Our target was a bacterial SUI1 domain-containing protein.

Target sequence: MSSPPKKNRGRVDILRQKAHRGGKTVTVVTGFVGISEAEKEVLAKQMQKACGAGGTVKEGRIEIQGDQREAVALILTDAGFRPVFAGG

Starting antibody Fv, with heavy (HC) and light (LC) chains each numbered sequentially: VH: EVQLVQSGAEVKKPGASVKVSCKASGYTFTSYVIHWVRQAPGQGLEWIGGILPKSGISKYRQKFQGRVTMTADTSTSTVYMELSSLRSEDTAVYYCARVYDDDESIHSGLLFGVWGQGTLVTVSS VL: DVQVTQSPSSLSASVGDRVTITCRSSQSLQNINGISLLSWYLHKPGKAPQLLIYEASNRESGVPDRFSGSGSGTDFTLTISSLQPEDFATYYCMQTVYFPPTFGQGTKVEIK

Predicted complex (target, then binder):
Amino acid sequence: MSSPPKKNRGRVDILRQKAHRGGKTVTVVTGFVGISEAEKEVLAKQMQKACGAGGTVKEGRIEIQGDQREAVALILTDAGFRPVFAGG
Amino acid sequence: EVQLVQSGAEVKKPGASVKVSCKASGYTFTSYVIHWVRQAPGQGLEWIGGILPKSGISKYRQKFQGRVTMTADTSTSTVYMELSSLRSEDTAVYYCARVYDDDESIHSGLLFGVWGQGTLVTVSS
Amino acid sequence: DVQVTQSPSSLSASVGDRVTITCRSSQSLQNINGISLLSWYLHKPGKAPQLLIYEASNRESGVPDRFSGSGSGTDFTLTISSLQPEDFATYYCMQTVYFPPTFGQGTKVEIK
Repeated sequence: MSSPPKKNRGRVDILRQKAHRGGKTVTVVTGFVGISEAEKEVLAKQMQKACGAGGTVKEGRIEIQGDQREAVALILTDAGFRPVFAGG
Repeated sequence: EVQLVQSGAEVKKPGASVKVSCKASGYTFTSYVIHWVRQAPGQGLEWIGGILPKSGISKYRQKFQGRVTMTADTSTSTVYMELSSLRSEDTAVYYCARVYDDDESIHSGLLFGVWGQGTLVTVSS
Repeated sequence: DVQVTQSPSSLSASVGDRVTITCRSSQSLQNINGISLLSWYLHKPGKAPQLLIYEASNRESGVPDRFSGSGSGTDFTLTISSLQPEDFATYYCMQTVYFPPTFGQGTKVEIK
């Protein structure tokens, strides 16, 4: 169905963050290099659909509601990125 | 209680295919990637791939690309791993696994804390 | 894919011995926060693997304190301070800095 991933599109970091103490978890993808905002929006939509979660692109980062680090890693890897889990 | 229960042992001839099932219970099946790991006799553990059941998105280690297919059936909370064109070196115990859920802090999404019991696949002529 | 290599491949030991197993990566396993994403698993025949150590040095809940992990970057060690009968198993390191995860080839600890 989907195209094969392109060659190495660089390292990206996957973080788990909370909005505040006791707040909701957000999965953040950061560290994109040479990736357009339009492509980040496409990736974010794919992540939202796959996870069944809300999300946004903000200041060059993708944010997905909840702890979606594994699903996000699969999507990024399929798209040719090298995701790194930040450990939170 | 989170559980992963796998189908039983299989004996196959070279060139055949095998399909191993992994039935999940005790958690929201669609929310977690199911990973597959194998251990051949005298060899170490080897990650094969993973699938997110909600979307069907999967990724396989390159050496298995083209021979492995992972699918999910959300109605039965079951993931399947099919390996085709079997060779003798595919003889192994195959495990499904899910990440450990630590509600206070989750530092990595690939800490495999929940495993199936394993399925021995023997490939012999 | 990132490969990690364990040493030794096997060893023989007696109950009460200190056992040291090493894991070496050709690439740094540190994330952006300086945390090394290397874990250690125990595997016995007929049983599923069991997580022992995560993030190089953190012991998983319920794991006895005779197990300890150390190291960072590229060089890591699992130490069993006083080997018990239930510790005879094969031990694996696993990196998850880069997806997909990769395991070391394993270290079999056998009773002497």

Every structure and binding effect here was predicted by computer, and none was measured in a laboratory.

## Candidate 1

We began with HC p.Ser55Arg and HC p.Gly109Leu, a pair expected to reduce affinity. HC Ser55 had rested against target Ala50, while HC Gly109 had grazed target Arg69 and Phe85. The variant could not be placed reliably, so crowding by the larger side chains was only a guess. The starting design remained our baseline.

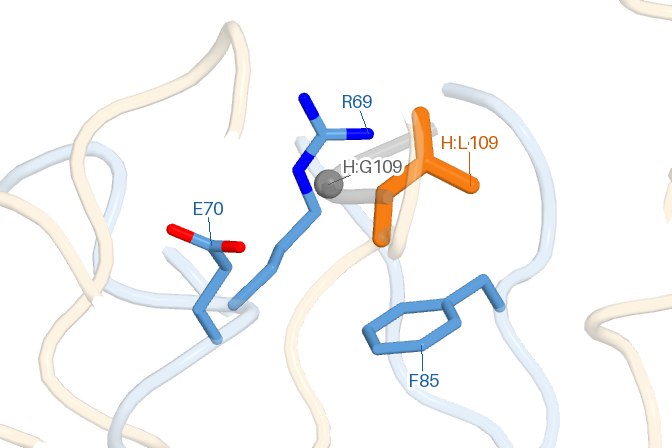
HC p.Gly109Leu is laid onto the earlier pose near target Arg69, Glu70 and Phe85, with the old residue gray, the new orange and the target blue. Dashes in these pictures mark polar contacts in a single prediction; some don't hold up in repeat predictions, and the text doesn't count them.

## Candidate 2

Next came HC p.Val33Glu with HC p.Leu52Glu, predicted to be very harmful. HC Val33 had touched target Glu70 and Leu74, and HC Leu52 target Ala50 and Ala71. No dependable pose emerged, but consider the chemistry: two negative charges probably suited neither the hydrophobic surface nor the target's own glutamate.

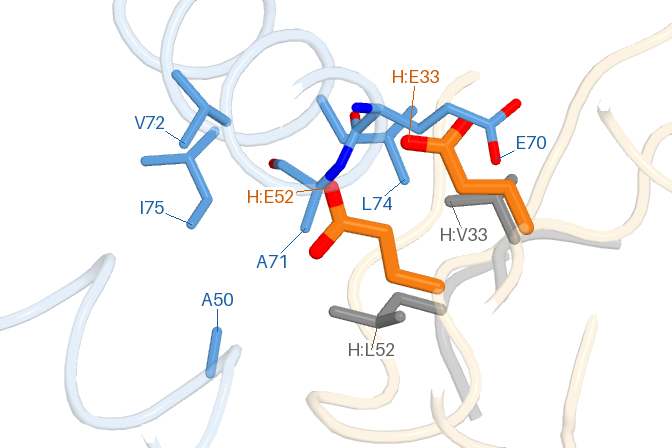
HC p.Val33Glu and HC p.Leu52Glu are laid onto the earlier pose beside target Ala50, Glu70, Ala71 and Leu74.

## Candidate 3

Combining HC p.Lys54Arg with HC p.Asp102Tyr was expected to enhance affinity greatly. In CDR-H2, arginine kept lysine's contacts with target Cys51 and Gly52, reached target Ala50, and hydrogen-bonded to the backbone of that cysteine. In CDR-H3, aspartate had lacked a steady partner, whereas tyrosine lay against target Asp67 and hydrogen-bonded to target Glu70.

Trading an acid for a neutral hydrogen-bond donor plausibly suited this acidic patch, though either edit could have driven the gain. Both entered the baseline.

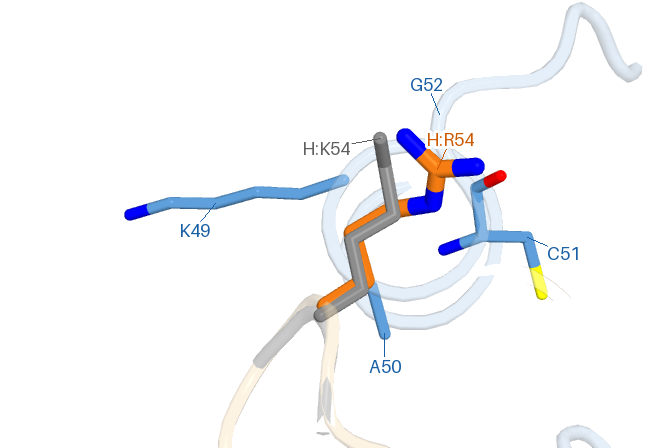
HC p.Lys54Arg appears with target Lys49, Ala50, Cys51 and Gly52.

## Candidate 4

With HC p.Leu52Lys and LC p.Val97Leu, the antibody was expected to be a much weaker binder. Its placement was uncertain. LC Val97 had bonded to target Phe85 backbone to backbone, which leucine could also do, so suspicion fell more naturally on the charge replacing HC Leu52 beside two target alanines.

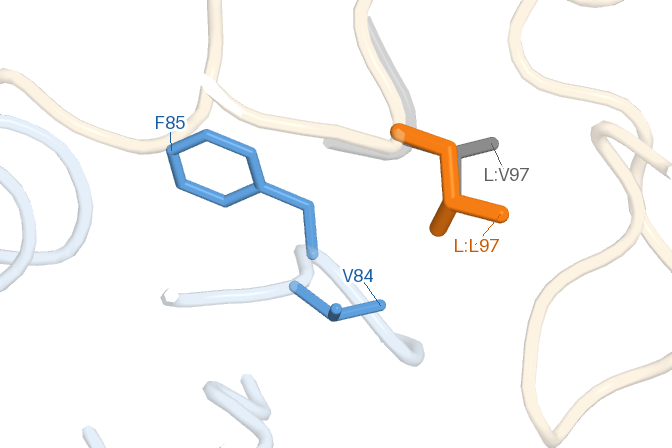
LC p.Val97Leu is laid onto the earlier pose beside target Val84 and Phe85.

## Candidate 5

HC p.Val33Asn and HC p.Gly50Met together were expected to hurt badly. Asparagine kept valine's contact with target Glu70 but lost target Leu74, while methionine pressed against both, where glycine had barely reached the leucine. Nearby CDR-H2 residues lost contacts with target Ala50 and Ile75, suggesting that the added bulk displaced its neighbours.

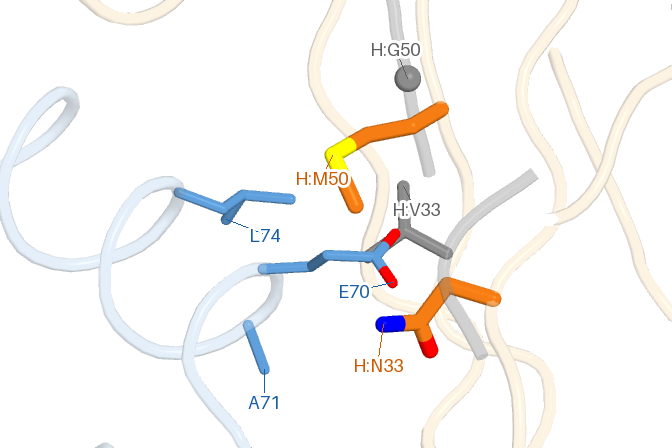
HC p.Val33Asn and HC p.Gly50Met appear with target Glu70, Ala71 and Leu74.

## Candidate 6

On the light chain, LC p.Asn31Ile plus LC p.Val97Leu was expected to reduce affinity sharply. Both positions kept their contacts, and leucine even added target Val84. Next door, however, LC Ile32 lost its packing and backbone hydrogen bond with target Ala86. A disturbed CDR-L1 may have outweighed the extra contact.

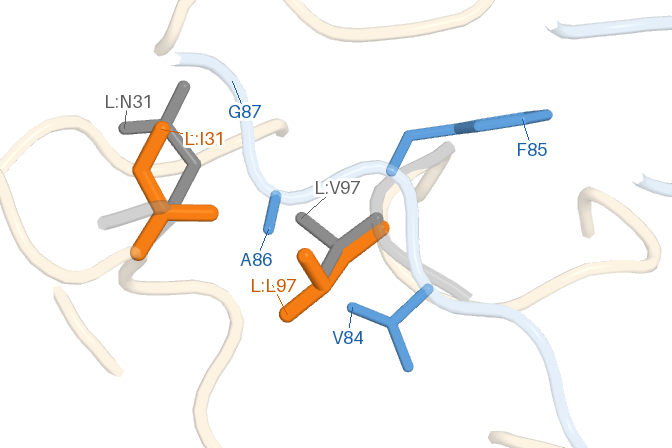
LC p.Asn31Ile and LC p.Val97Leu are shown along target Val84 to Gly87.

## Candidate 7

The pairing of HC p.His35Gln and HC p.Leu110Glu was predicted to be highly harmful. Histidine had hydrogen-bonded to target Glu70, and leucine had nestled against target Glu70 and Phe85. Neither replacement held a steady contact, and the antibody docked differently. Losing that bond while bringing in a like charge offered a plausible explanation.

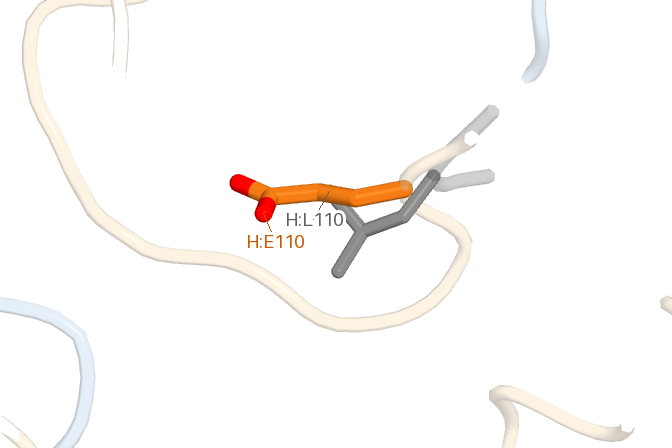
HC p.Leu110Glu is shown with the old binder laid onto the new pose and no target residue close enough to draw.

## Candidate 8

Then came HC p.Leu52Asp with LC p.Thr96Ser, which was expected to hurt. Aspartate only skimmed target Ala50 and Ala71, where leucine had fitted closely, while serine brushed target Phe85 just as threonine had. The likelier cost was lost hydrophobic packing at HC position 52.

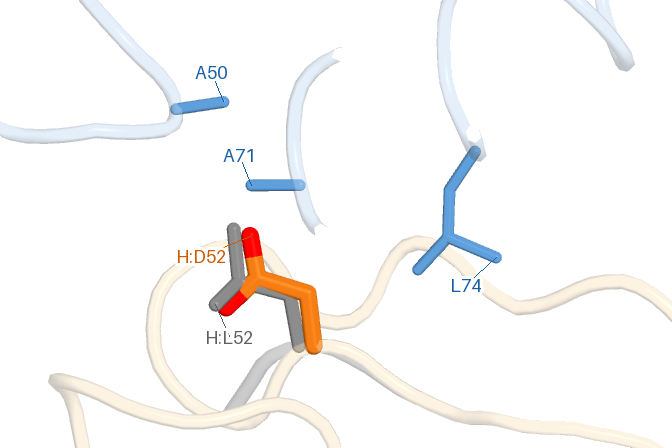
HC p.Leu52Asp appears with target Ala50, Ala71 and Leu74.

## Candidate 9

Carrying HC p.Arg54Lys and LC p.Asn33Thr, this candidate was expected to be a weaker binder. Lysine gave up target Ala50 and the hydrogen bond to the target Cys51 backbone. Threonine lost faint contacts with target Gly87 and Gly88. This supported a role for HC Arg54 without isolating it.

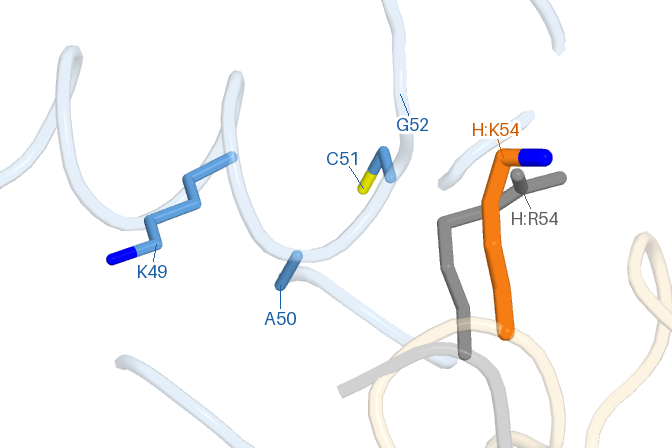
HC p.Arg54Lys is shown beside target Lys49 to Gly52.

## Candidate 10

Together, HC p.Ser55Trp and LC p.Asn31Ile were expected to hurt severely. The original residues had touched target Ala50 and Ala86, respectively, and the variant gave no trustworthy pose to explain the loss. Each position had now appeared in two unfavorable pairs, hinting that small polar residues fitted better.

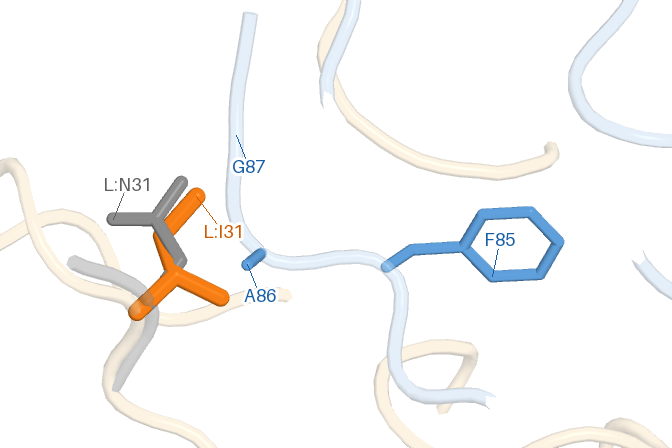
LC p.Asn31Ile appears with target Phe85, Ala86 and Gly87.

## Candidate 11

HC p.Leu52Pro arrived with HC p.His107Tyr, and the pair was expected to reduce affinity greatly. The binding arrangement changed: proline met target Gly88 instead of the two alanines, and tyrosine touched target Leu15, replacing a backbone hydrogen bond with target Arg16. Proline may have distorted CDR-H2 as well as removing leucine's packing.

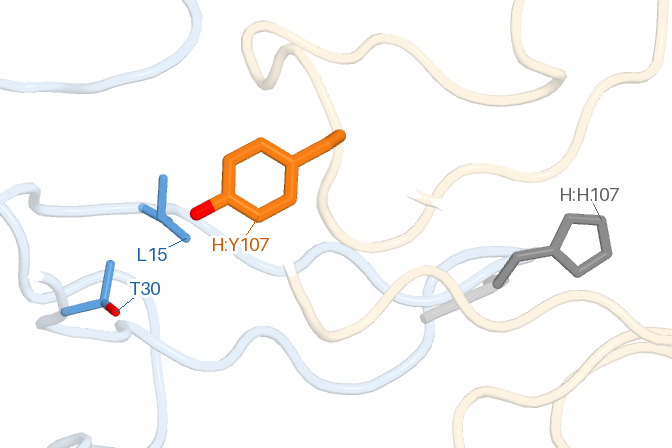
HC p.His107Tyr appears near target Leu15 and Thr30, with the old binder laid onto the new pose.

## Candidate 12

The combination of HC p.His35Asn and HC p.Val99Tyr was predicted to be harmful. Both original residues had engaged target Glu70. In an altered pose, asparagine had no stable partner and tyrosine lay against target Gln48, Lys49 and Gly52. As in candidate 7, replacing that glutamate's partners seemed to unseat the antibody.

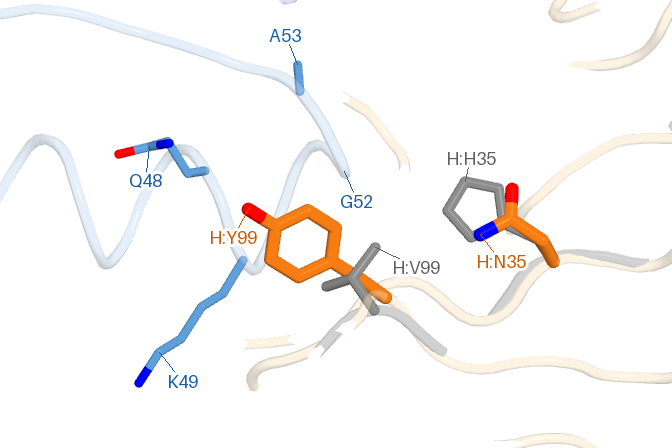
HC p.Val99Tyr and HC p.His35Asn appear with target Gln48, Lys49 and Gly52, with the old binder laid onto the new pose.

## Candidate 13

Next, HC p.Ile106Glu with LC p.Thr96Ser was expected to help. Isoleucine had made no lasting contact, whereas glutamate just reached target Arg16, perhaps drawn by its positive charge. HC Tyr102 and HC Ser105 also gained backbone hydrogen bonds with that arginine. LC Ser96, like threonine, merely grazed target Phe85, making glutamate the likelier contributor, though unproven. Both edits joined the baseline.

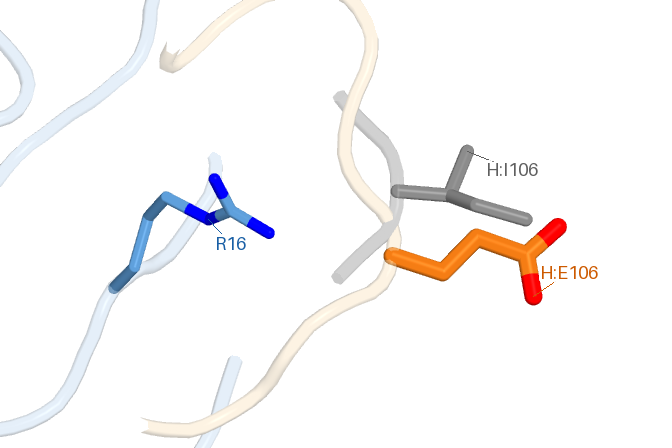
HC p.Ile106Glu is shown with target Arg16.

## Candidate 14

Adding LC p.Asn33Leu and LC p.Tyr98Trp was expected to reduce affinity. Leucine, like asparagine, scarcely met target Ala86. Tryptophan kept target Arg82 and Val84 and added target Arg11, but LC Gln27 lost its hydrogen bond to target Arg82, and contacts with target Leu15 and Arg16 also dropped away. The larger ring may have unsettled its surroundings.

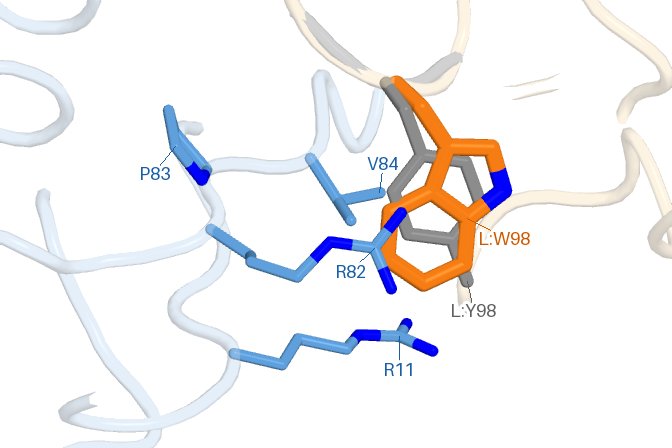
LC p.Tyr98Trp appears with target Arg11, Arg82, Pro83 and Val84.

## Candidate 15

With HC p.Gly109Pro and LC p.Ile32Arg, the antibody was expected to be a stronger binder. Proline settled against target Arg69, Glu70 and Phe85, where glycine had offered little. Arginine retained isoleucine's packing with target Leu15 and Ala86, made a backbone hydrogen bond with the latter, and formed a salt bridge with target Asp13. LC Asn33 also gained a hydrogen bond to the target Gly88 backbone.

Notice how arginine apparently did two jobs, packing with its stem and pairing charges with its tip, while proline may have steadied CDR-H3. This became the baseline.

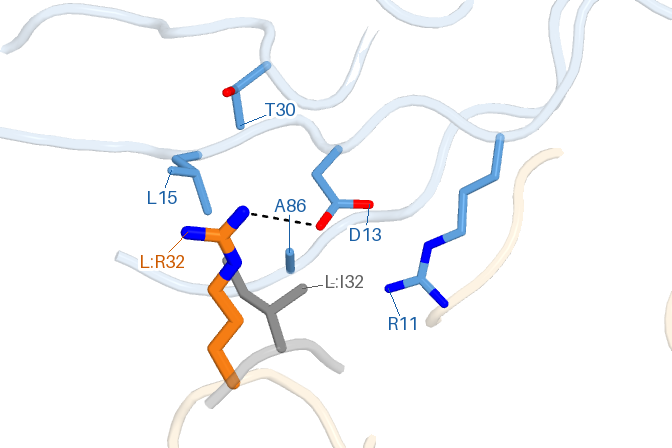
LC p.Ile32Arg is shown among target Arg11, Asp13, Leu15, Thr30 and Ala86.

## Candidate 16

HC p.Pro109Ala plus LC p.Val97Arg was predicted to be harmless, leaving affinity about level. Alanine kept target Arg69 and Phe85 but lost target Glu70. Arginine preserved the backbone bond with target Phe85 and added packing against target Val84, possibly offset by repulsion from target Arg11. Proline thus seemed dispensable in this pairing, but the baseline stayed unchanged.

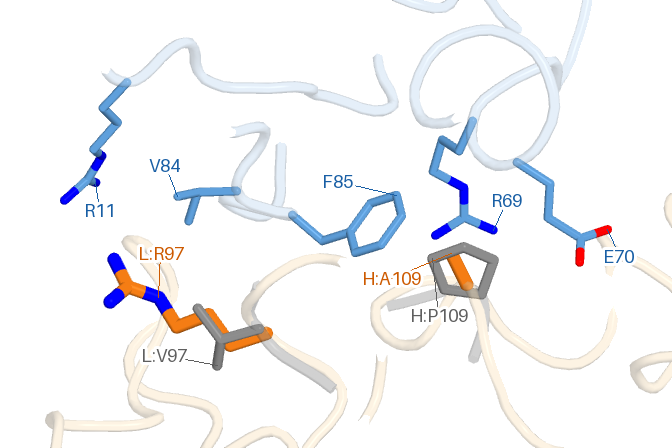
HC p.Pro109Ala and LC p.Val97Arg appear with target Arg11, Arg69, Glu70, Val84 and Phe85.

## Candidate 17

Introducing HC p.Val33Tyr and HC p.Ser108Pro was expected to hurt a great deal. Valine had sat against target Glu70 and Leu74, while serine had lightly touched target Arg69 and Phe85. Without a reliable pose, we could only suspect an oversized ring or a loop bent by proline.

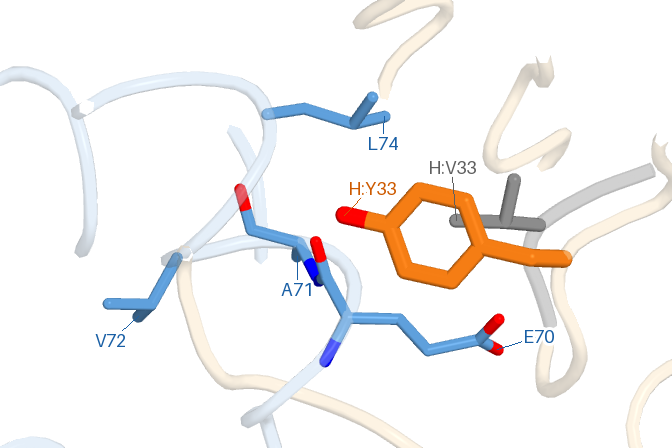
HC p.Val33Tyr is laid onto the earlier pose near target Glu70, Ala71, Val72 and Leu74.

## Candidate 18

HC p.Tyr32Leu alongside HC p.Arg54Gln was predicted to be very harmful. Leucine lost tyrosine's glancing contact with target Glu70, and HC Pro109 stopped packing there too. Glutamine hydrogen-bonded to the backbones of target Ala50 and Cys51, but packed only against the cysteine. These modest changes did not fully explain so large a drop.

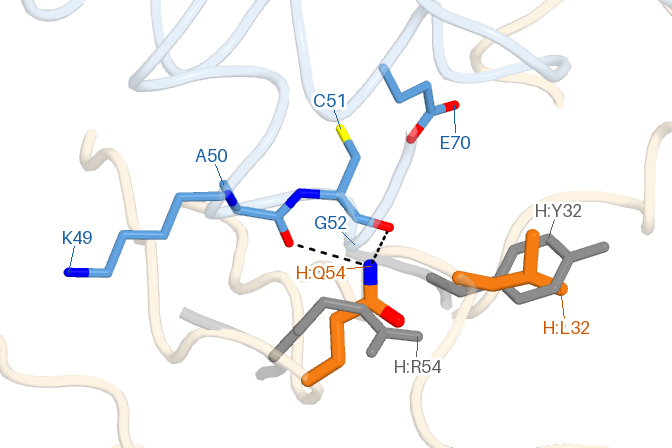
HC p.Arg54Gln and HC p.Tyr32Leu appear with target Ala50, Cys51, Gly52 and Glu70.

## The overall picture

That left candidate 15 as the best design, expected to be a much stronger binder than the start, with a confidently predicted interface. It carried HC p.Lys54Arg, HC p.Asp102Tyr, HC p.Ile106Glu, HC p.Gly109Pro, LC p.Ile32Arg and LC p.Thr96Ser.

Its sequence was: VH: EVQLVQSGAEVKKPGASVKVSCKASGYTFTSYVIHWVRQAPGQGLEWIGGILPRSGISKYRQKFQGRVTMTADTSTSTVYMELSSLRSEDTAVYYCARVYDYDESEHSPLLFGVWGQGTLVTVSS VL: DVQVTQSPSSLSASVGDRVTITCRSSQSLQNRNGISLLSWYLHKPGKAPQLLIYEASNRESGVPDRFSGSGSGTDFTLTISSLQPEDFATYYCMQSVYFPPTFGQGTKVEIK

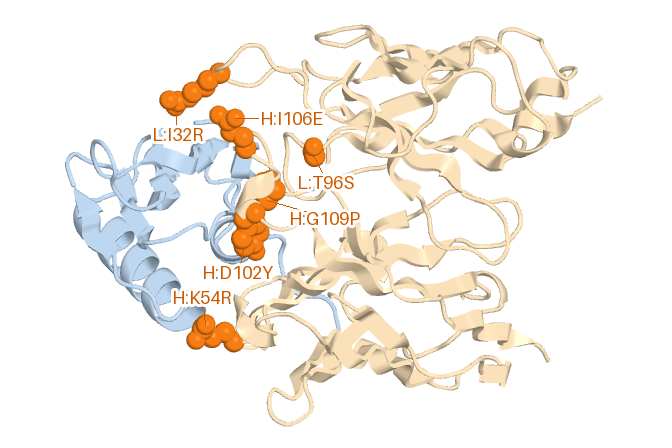
The whole final complex shows the target in pale blue, the binder in pale orange and the side chains that differ from the start as orange spheres.

So what did this target want? Because edits came in pairs, preferences at single positions remained inferences. Around target Glu70, the predictions favored hydrogen-bond donors at HC His35 and HC Tyr102, surrounded by aliphatic HC Val33, HC Val99 and HC Leu110, with compact proline or alanine at HC position 109. Near target Ala50, they favored hydrophobic HC Leu52, small HC Ser55, and HC Arg54 reaching the target backbone.

Along target Arg82 to Ala86, they favored keeping the aromatic LC Tyr98 and LC Phe99, polar LC Asn31, and the backbone hydrogen bonds. At the edges, they favored complementary charges, with LC Arg32 facing target Asp13 and HC Glu106 facing target Arg16.

The predictions argued against charge or proline at HC position 52, acids beside target Glu70, replacing HC His35, and extra bulk at HC positions 33, 50, 55 and 99. Above all, they favored adding contacts while leaving this core intact.